# Designing a nanobody against a Rap1a immunity domain protein

The target was a Rap1a immunity protein domain-containing protein from Sphingomonadaceae, or possibly one domain of it. Its site was a largely helical surface, rich in methionine and leucine, beside a more polar loop.

Target sequence: MKVRYIVTIAVFCSASAASASMNAQLFYAKAVALEKKGMGAMLSKDLKPVMNEMKASGAAVKAENEAAKKLGSPLYCPPAKSGSMNSKQLLALFGAIPESRRKTINVQTAWKEILVKKFPC

Starting nanobody sequence: QVQLVESGGGLVQPGGSLRLSCVDSRSNVNILFSNWYRQAPGKERELVAALSSDGSTLYADSVKGRFTISRDNAKNTVYLQMRDLKPEDTAVYYCNLAGDLLDVNAPWGQGTQVTVSS

Structure prediction before any mutation:
């Protein structure tokens, strides 16, 4: 008799927990190191996790602001047509957060604080 | 709107050649890195070749000496010349044109299939 139904039981193990956002100081240190490597960063195993974290945190904060905006109380008010931020500008903004604060918050929280300060309503 | 279009893939015998093209329809975009990636079935997407705006290049060890990346700025097109193709080169090939190293919004094309088989 084939063990056809073992896979069916494993379906109940679908985890609902999203990956936690990376610690902001860990992210910052890795991103600074990647920037210093230039093209060589493309061979670094840190590139993909750092890029994925920034993309995920950016999307999450944007979604939170869009929801708040629909309720009439946006968290931050960016220009109608804001261009993309280059890596030097991004790292300068994370670097402006005190290191002791970066050690205690995740990237998503850090990014929200950055945008709230940078684009006040 | 389609921003990047890869083309030039196809079925080729081992030892054959193909030239892939990536046409960028965006305007007023400064590109720092032009990259080719590939993804074989069941594998993660991997870097194949990269070209910096200063002309520096980087190749995966598996393709060094066989593949050449280049760019024609007048046509907003990035090329991957593939020679001496092997079955291991079978994959979907994607271009990615980034304005800087951590450009999380750099677009990807839909990819072009390369199949190397007898």

Residues are numbered sequentially along each chain, not by an antibody scheme. All structures and outcomes here were computed, and none was confirmed by experiment.

In the starting model, binder F33, N35, L47, A50, S52 and L58 covered a hydrophobic patch of target M39, M42 and L43. In the binder's CDR3, L101, L102 and V104 lay against the target helices, while D100 hydrogen-bonded to target S87. Binder E44 formed a salt bridge with target K48. Each trial edited the best nanobody so far, called the template.

1. The prediction for L32->E/S56->G/L58->V/A98->K was enhanced binding. In CDR3, K98 reached target M51, which alanine had not, presumably using its long aliphatic stem. In CDR2, V58 kept leucine's contacts with target M39 and L43, and G56 remained peripheral, while E32 in CDR1 made no lasting contact. Binder L101 also gained target E35 and L47. No single edit could be credited, and all four entered the template.

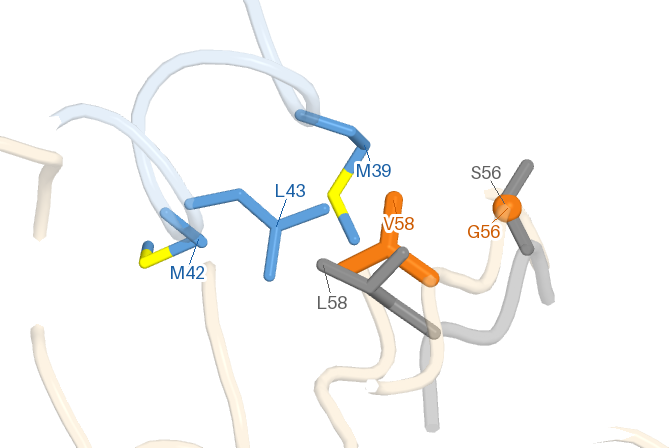
L58->V/S56->G near target M39, M42 and L43, with old side chains in gray, new ones in orange and target residues in blue. The close-ups each come from a single predicted structure, whose polar contacts are dashed; only those that persist from model to model count as bonds in the text.

2. Under F33->L/D100->W/L101->Y/V104->I, the interface was predicted to become much weaker. Binder positions 33 and 101 both lost target M42, although Y101 gained hydrogen bonds to target E35. Binder W100 exchanged aspartate's bonds to target S87 for one to the M85 backbone, and binder I104 lost target M54. The new polar contacts may not have repaid the lost hydrophobic packing, and the template was kept.

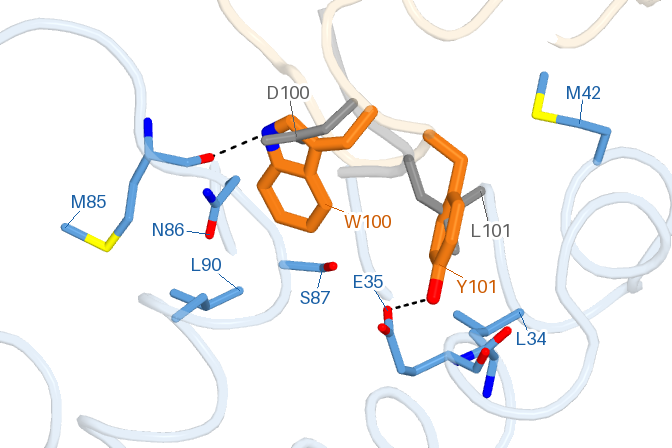
L101->Y/D100->W beside target L34, E35, M42, M85 and S87.

3. For the binder carrying F33->S, modelled association was strongly disfavored relative to the template. The CDR1 phenylalanine had rested on target M39 and M42, whereas the variant could not be placed reliably. Methionines pack well against aromatic rings, so a small polar serine probably left them poorly covered. F33 was retained.

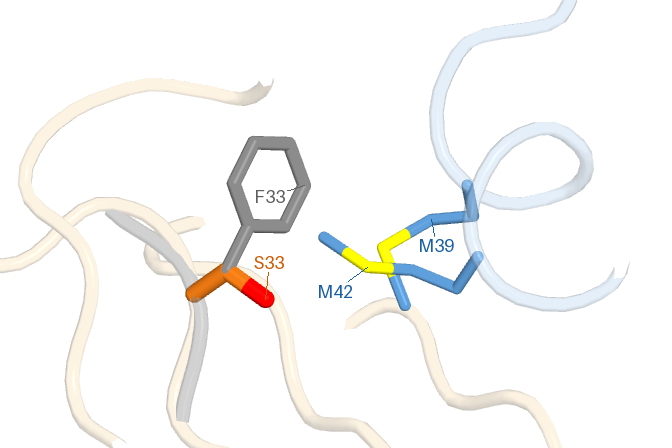
F33->S overlaid on the template's pose, with target M39 and M42.

4. Per the model, L102->Y probably lowered affinity. The CDR3 leucine had touched target S87 and made a backbone hydrogen bond to it. Tyrosine reached further, to target L34, L47 and V50, and hydrogen-bonded to the target's A31 backbone. These added contacts did not explain the decline, though burying a hydroxyl among nonpolar groups may have cost more than its bond returned. The edit was dropped.

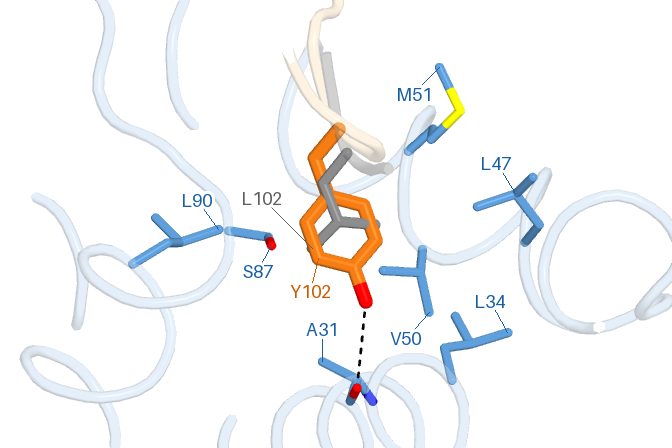
L102->Y among target A31, L34, L47, V50 and S87.

5. For S52->A/V58->W/K98->F/V104->M, the predicted result was sharply reduced binding. The original CDR2 pair had contacted target M39 and L43, and the CDR3 pair target M51, M54 and K55. No dependable pose emerged, so crowding by three bulkier side chains was only a possible cause. The template stood.

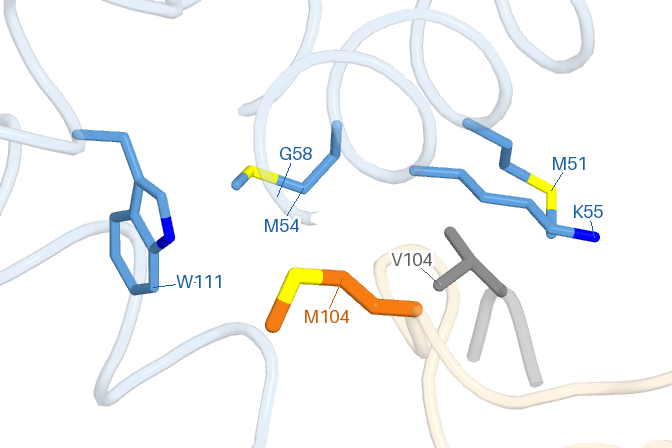
V104->M near target M51, M54 and K55.

6. Under S52->T/V58->L/K98->R/D100->S, the computed interface became weaker. The two CDR2 positions kept their partners, and binder S100 preserved the hydrogen bonds to target S87. However, binder R98 only grazed target M51, where lysine had packed, and binder A50 and L101 both lost target M42. Poorer coverage of these methionines may have been responsible, and none of the edits was kept.

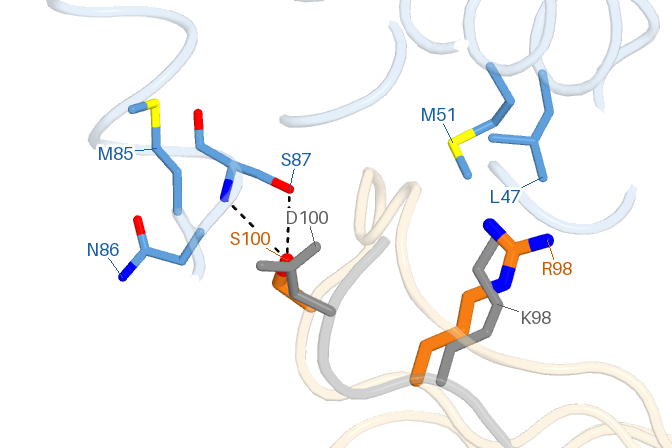
D100->S/K98->R with target L47, M51, N86 and S87.

7. With L101->K, association was predicted to be far less favorable than for the template. This CDR3 leucine had nestled among target L34, E35, A41, M42 and L47, and the lysine variant had no trustworthy pose. Despite the nearby glutamate, these mostly nonpolar surroundings probably could not accommodate a charge. Leucine stayed.

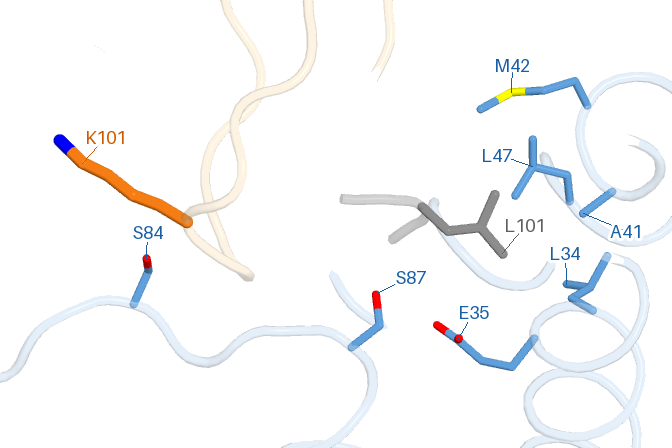
L101->K overlaid on the template's pose, with target L34, E35, A41, M42 and L47.

8. According to the model, L102->F probably boosted affinity. Where leucine had contacted only target S87, phenylalanine also met target A31, L34, L47, V50, M51, M54 and L91. The binder gave up two hydrogen bonds to target S87, one each from positions 100 and 102. Comparison with trial 4 suggested that this hydrophobic pocket suited an aromatic ring without a hydroxyl. F102 joined the template.

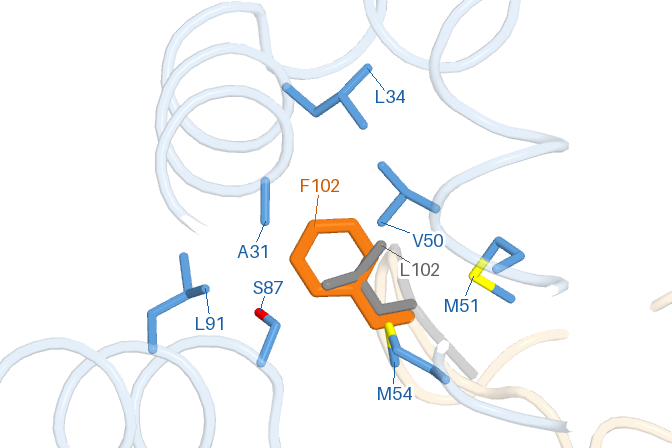
L102->F among target A31, L34, V50, M51, M54, S87 and L91.

9. The prediction for A50->Y/L51->F/S52->V/L101->I was greatly reduced binding. In CDR2, Y50 spread from target M42 onto M39 and L43, V52 stayed on target M39, and F51 made no stable contact. Meanwhile, binder F33 lost target M39, and binder I101 lacked leucine's contact with target L34. The large tyrosine or the beta-branched isoleucine may have disturbed the existing fit. The template was unchanged.

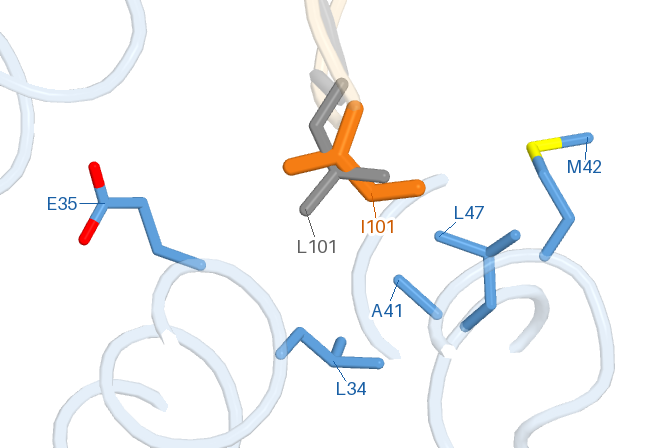
L101->I beside target L34, E35, A41, M42 and L47.

10. Under N28->G, the modelled interface became neither appreciably stronger nor weaker. Neither asparagine nor glycine at this CDR1 position made a persistent contact with the target, consistent with the neutral result. The template kept N28.

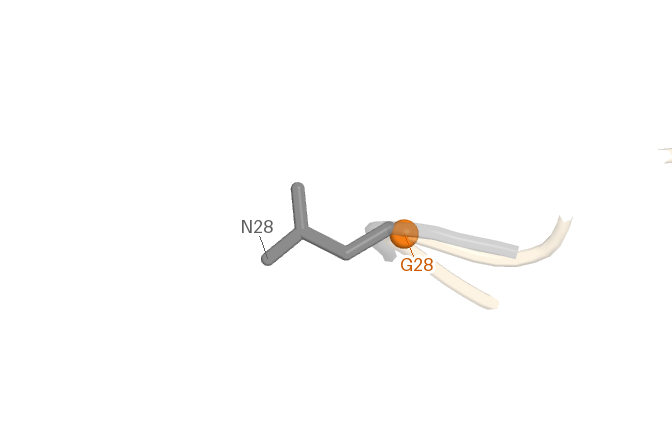
N28->G, with no target residue close enough to be drawn.

11. For the binder carrying N28->G/N30->R/F33->Y/G99->K, predicted association was favored over the template. In CDR3, K99 hydrogen-bonded to S84 in the target loop, where glycine had offered no side chain. Binder Y33 preserved the aromatic packing on target M39 and M42, while binder G28 and R30 stayed off the interface. The new bond was a plausible contributor, but its effect was not isolated. All four edits were carried forward.

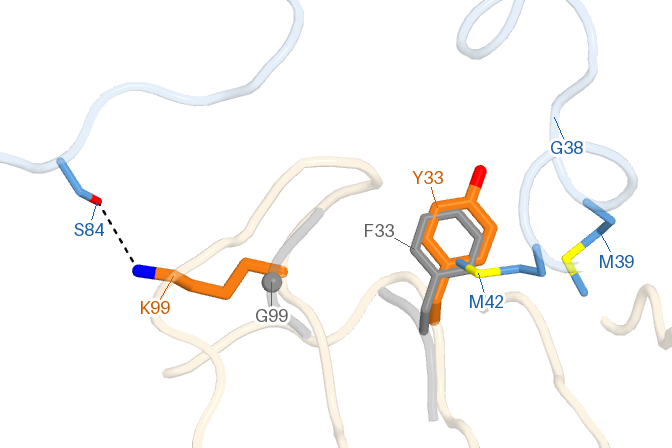
F33->Y/G99->K with target G38, M39, M42 and S84.

12. Per the model, T57->D/D100->E/L101->G/F102->N probably lowered affinity greatly. Binder T57 had only brushed target M39, but the three CDR3 residues had held target S87 and much of the helical surface. The variant could not be positioned with confidence, most likely because both large hydrophobic side chains were gone. The edits were discarded.

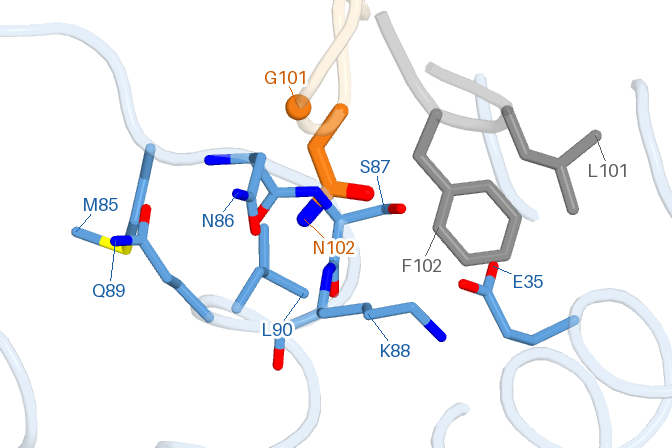
F102->N/L101->G overlaid on the template's pose, with target E35, M85, N86, S87 and L90.

13. For G56->N/T57->G/V58->Y/V104->I, the computed result was much weaker binding. In CDR2, Y58 kept target L43 but lost M39, G57 lost a marginal contact with that methionine, and N56 still only skimmed it. Binder I104 kept valine's partners and added target K55. Looser packing around target M39 may have mattered, but these modest changes hardly explained so large a decline. The template stood.

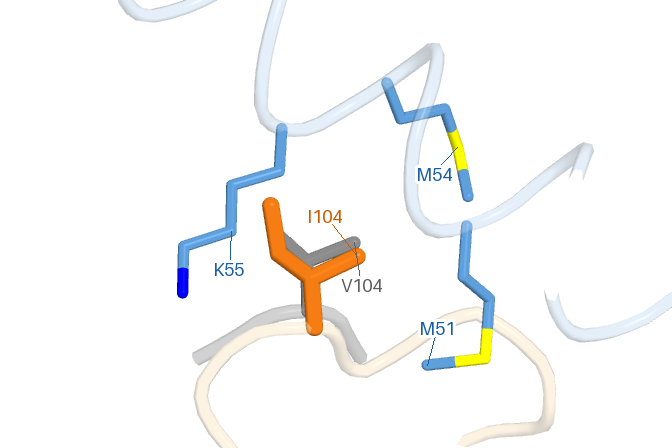
V104->I beside target M51, M54 and K55.

14. Under A50->W/S52->V/D100->N/F102->L, the interface was predicted to become far weaker. The pose shifted, and binder Y33 left target M39 and M42. Binder L102 touched only target F27, M54 and L90, while binder E32 took over hydrogen bonding to target S87 from position 100. Tryptophan's bulk against target M42, together with removal of the phenyl ring, may have displaced the binder. No edit was retained.

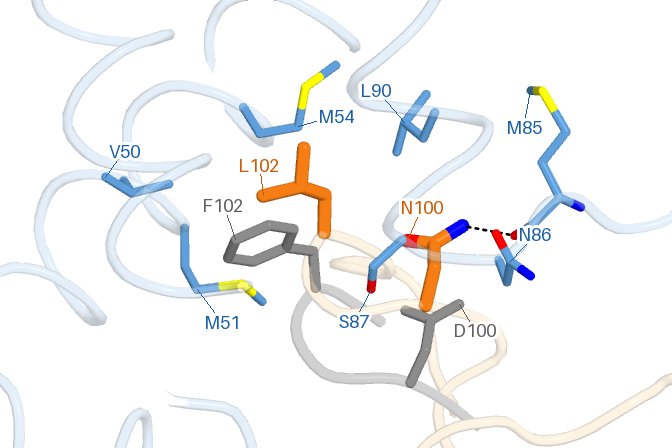
F102->L/D100->N near target V50, M54, M85, S87 and L90.

15. With Y33->F/D100->G/L101->Y/V104->A, modelled association was heavily disfavored relative to the template. Binder F33 kept both methionine contacts, but G100 lost target N86 and S87. Binder Y101 hydrogen-bonded to the target's G38 backbone while leaving target L34 and L47, and binder A104 traded target M51 and M54 for K55. CDR3 thus seemed to lose both polar and hydrophobic support, and the template was kept.

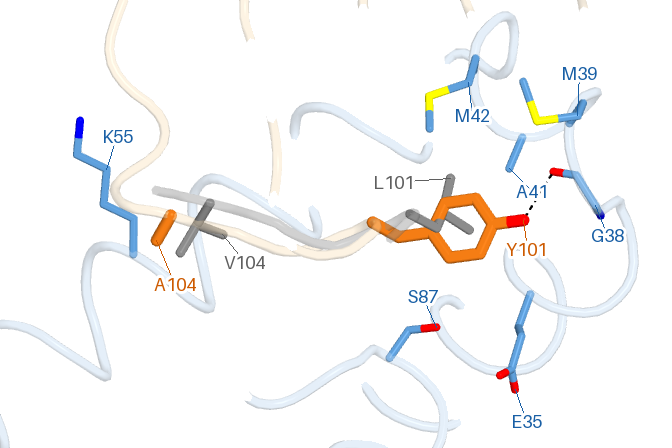
L101->Y/V104->A with target E35, G38, A41, M42 and K55.

16. According to the model, A50->V/D100->Q/L101->V/D103->Y probably cut affinity sharply. Binder A50 and L101 had shared target M42, binder D100 had bonded to target S87, and binder D103 had scarcely reached target M51. Without a reliable pose the cause was uncertain, although a shorter side chain at 101 could have left a gap. The edits were dropped.

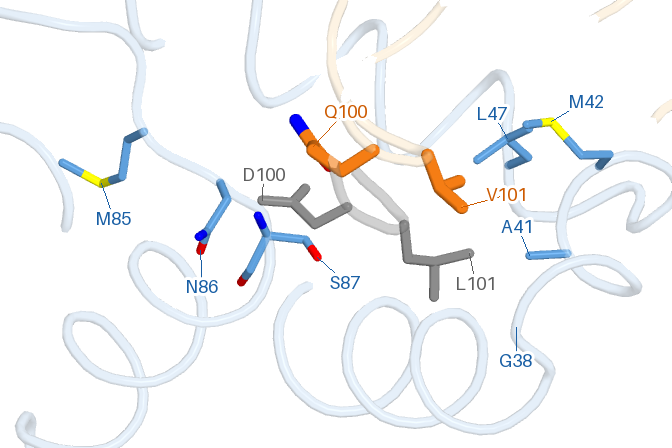
L101->V/D100->Q near target A41, M42, L47, N86 and S87.

17. The prediction for Y33->S/N35->I/L101->K/D103->N was severely reduced binding, and no credible pose was found. Binder N35 and D103 had been marginal, whereas Y33 and L101 had both packed against target M42. Serine at 33 and lysine at 101 had each been very damaging alone, so they probably accounted for this result too. The template was unchanged.

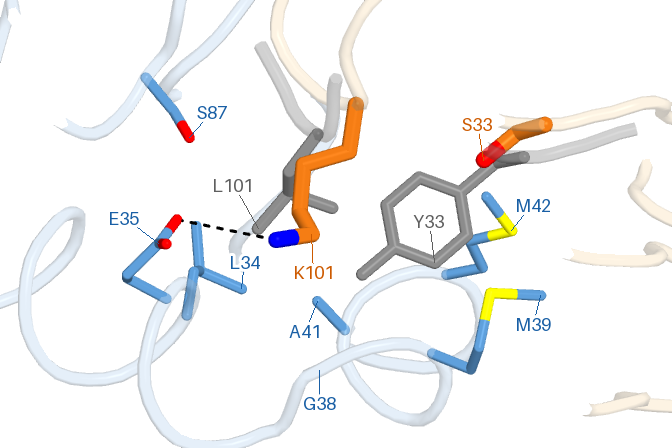
L101->K/Y33->S with target L34, E35, M39, A41 and M42.

The best design was the template left by trial 11, which combined the edits of trials 1, 8 and 11. Its interface was modelled with confidence, and it was predicted to bind far better than the starting nanobody.

Final nanobody sequence: QVQLVESGGGLVQPGGSLRLSCVDSRSGVRIEYSNWYRQAPGKERELVAALSSDGGTVYADSVKGRFTISRDNAKNTVYLQMRDLKPEDTAVYYCNLKKDLFDVNAPWGQGTQVTVSS

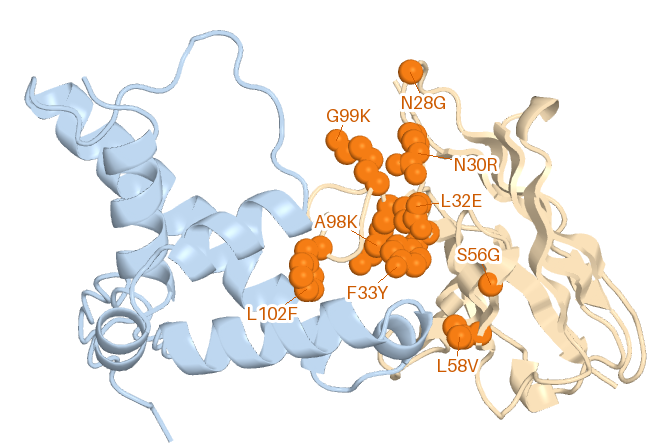
The final complex, with the target in pale blue, the binder in pale orange and side chains that differ from the start as orange spheres.

Against this target, the predictions favored a hydrophobic CDR3 core, with leucine at binder position 101 against target L34, A41, M42 and L47, and phenylalanine at 102 in the adjoining pocket. They also favored an aromatic ring at binder position 33 over target M39 and M42. Single edits supported all three positions, and argued against serine at 33, lysine at 101 and tyrosine at 102.

The remaining preferences came from combined edits and were less certain. The favored binder had compact A50, S52 and V58 around target M39, M42 and L43, with binder K98 and V104 on target M51. At the polar edge, binder K99 and D100 hydrogen-bonded to target S84 and S87, while the salt bridge from binder E44 persisted untested. Every variant that put an aromatic residue at binder position 50 or 58, or replaced D100, L101 or V104, fared worse, so the predictions favored avoiding those changes.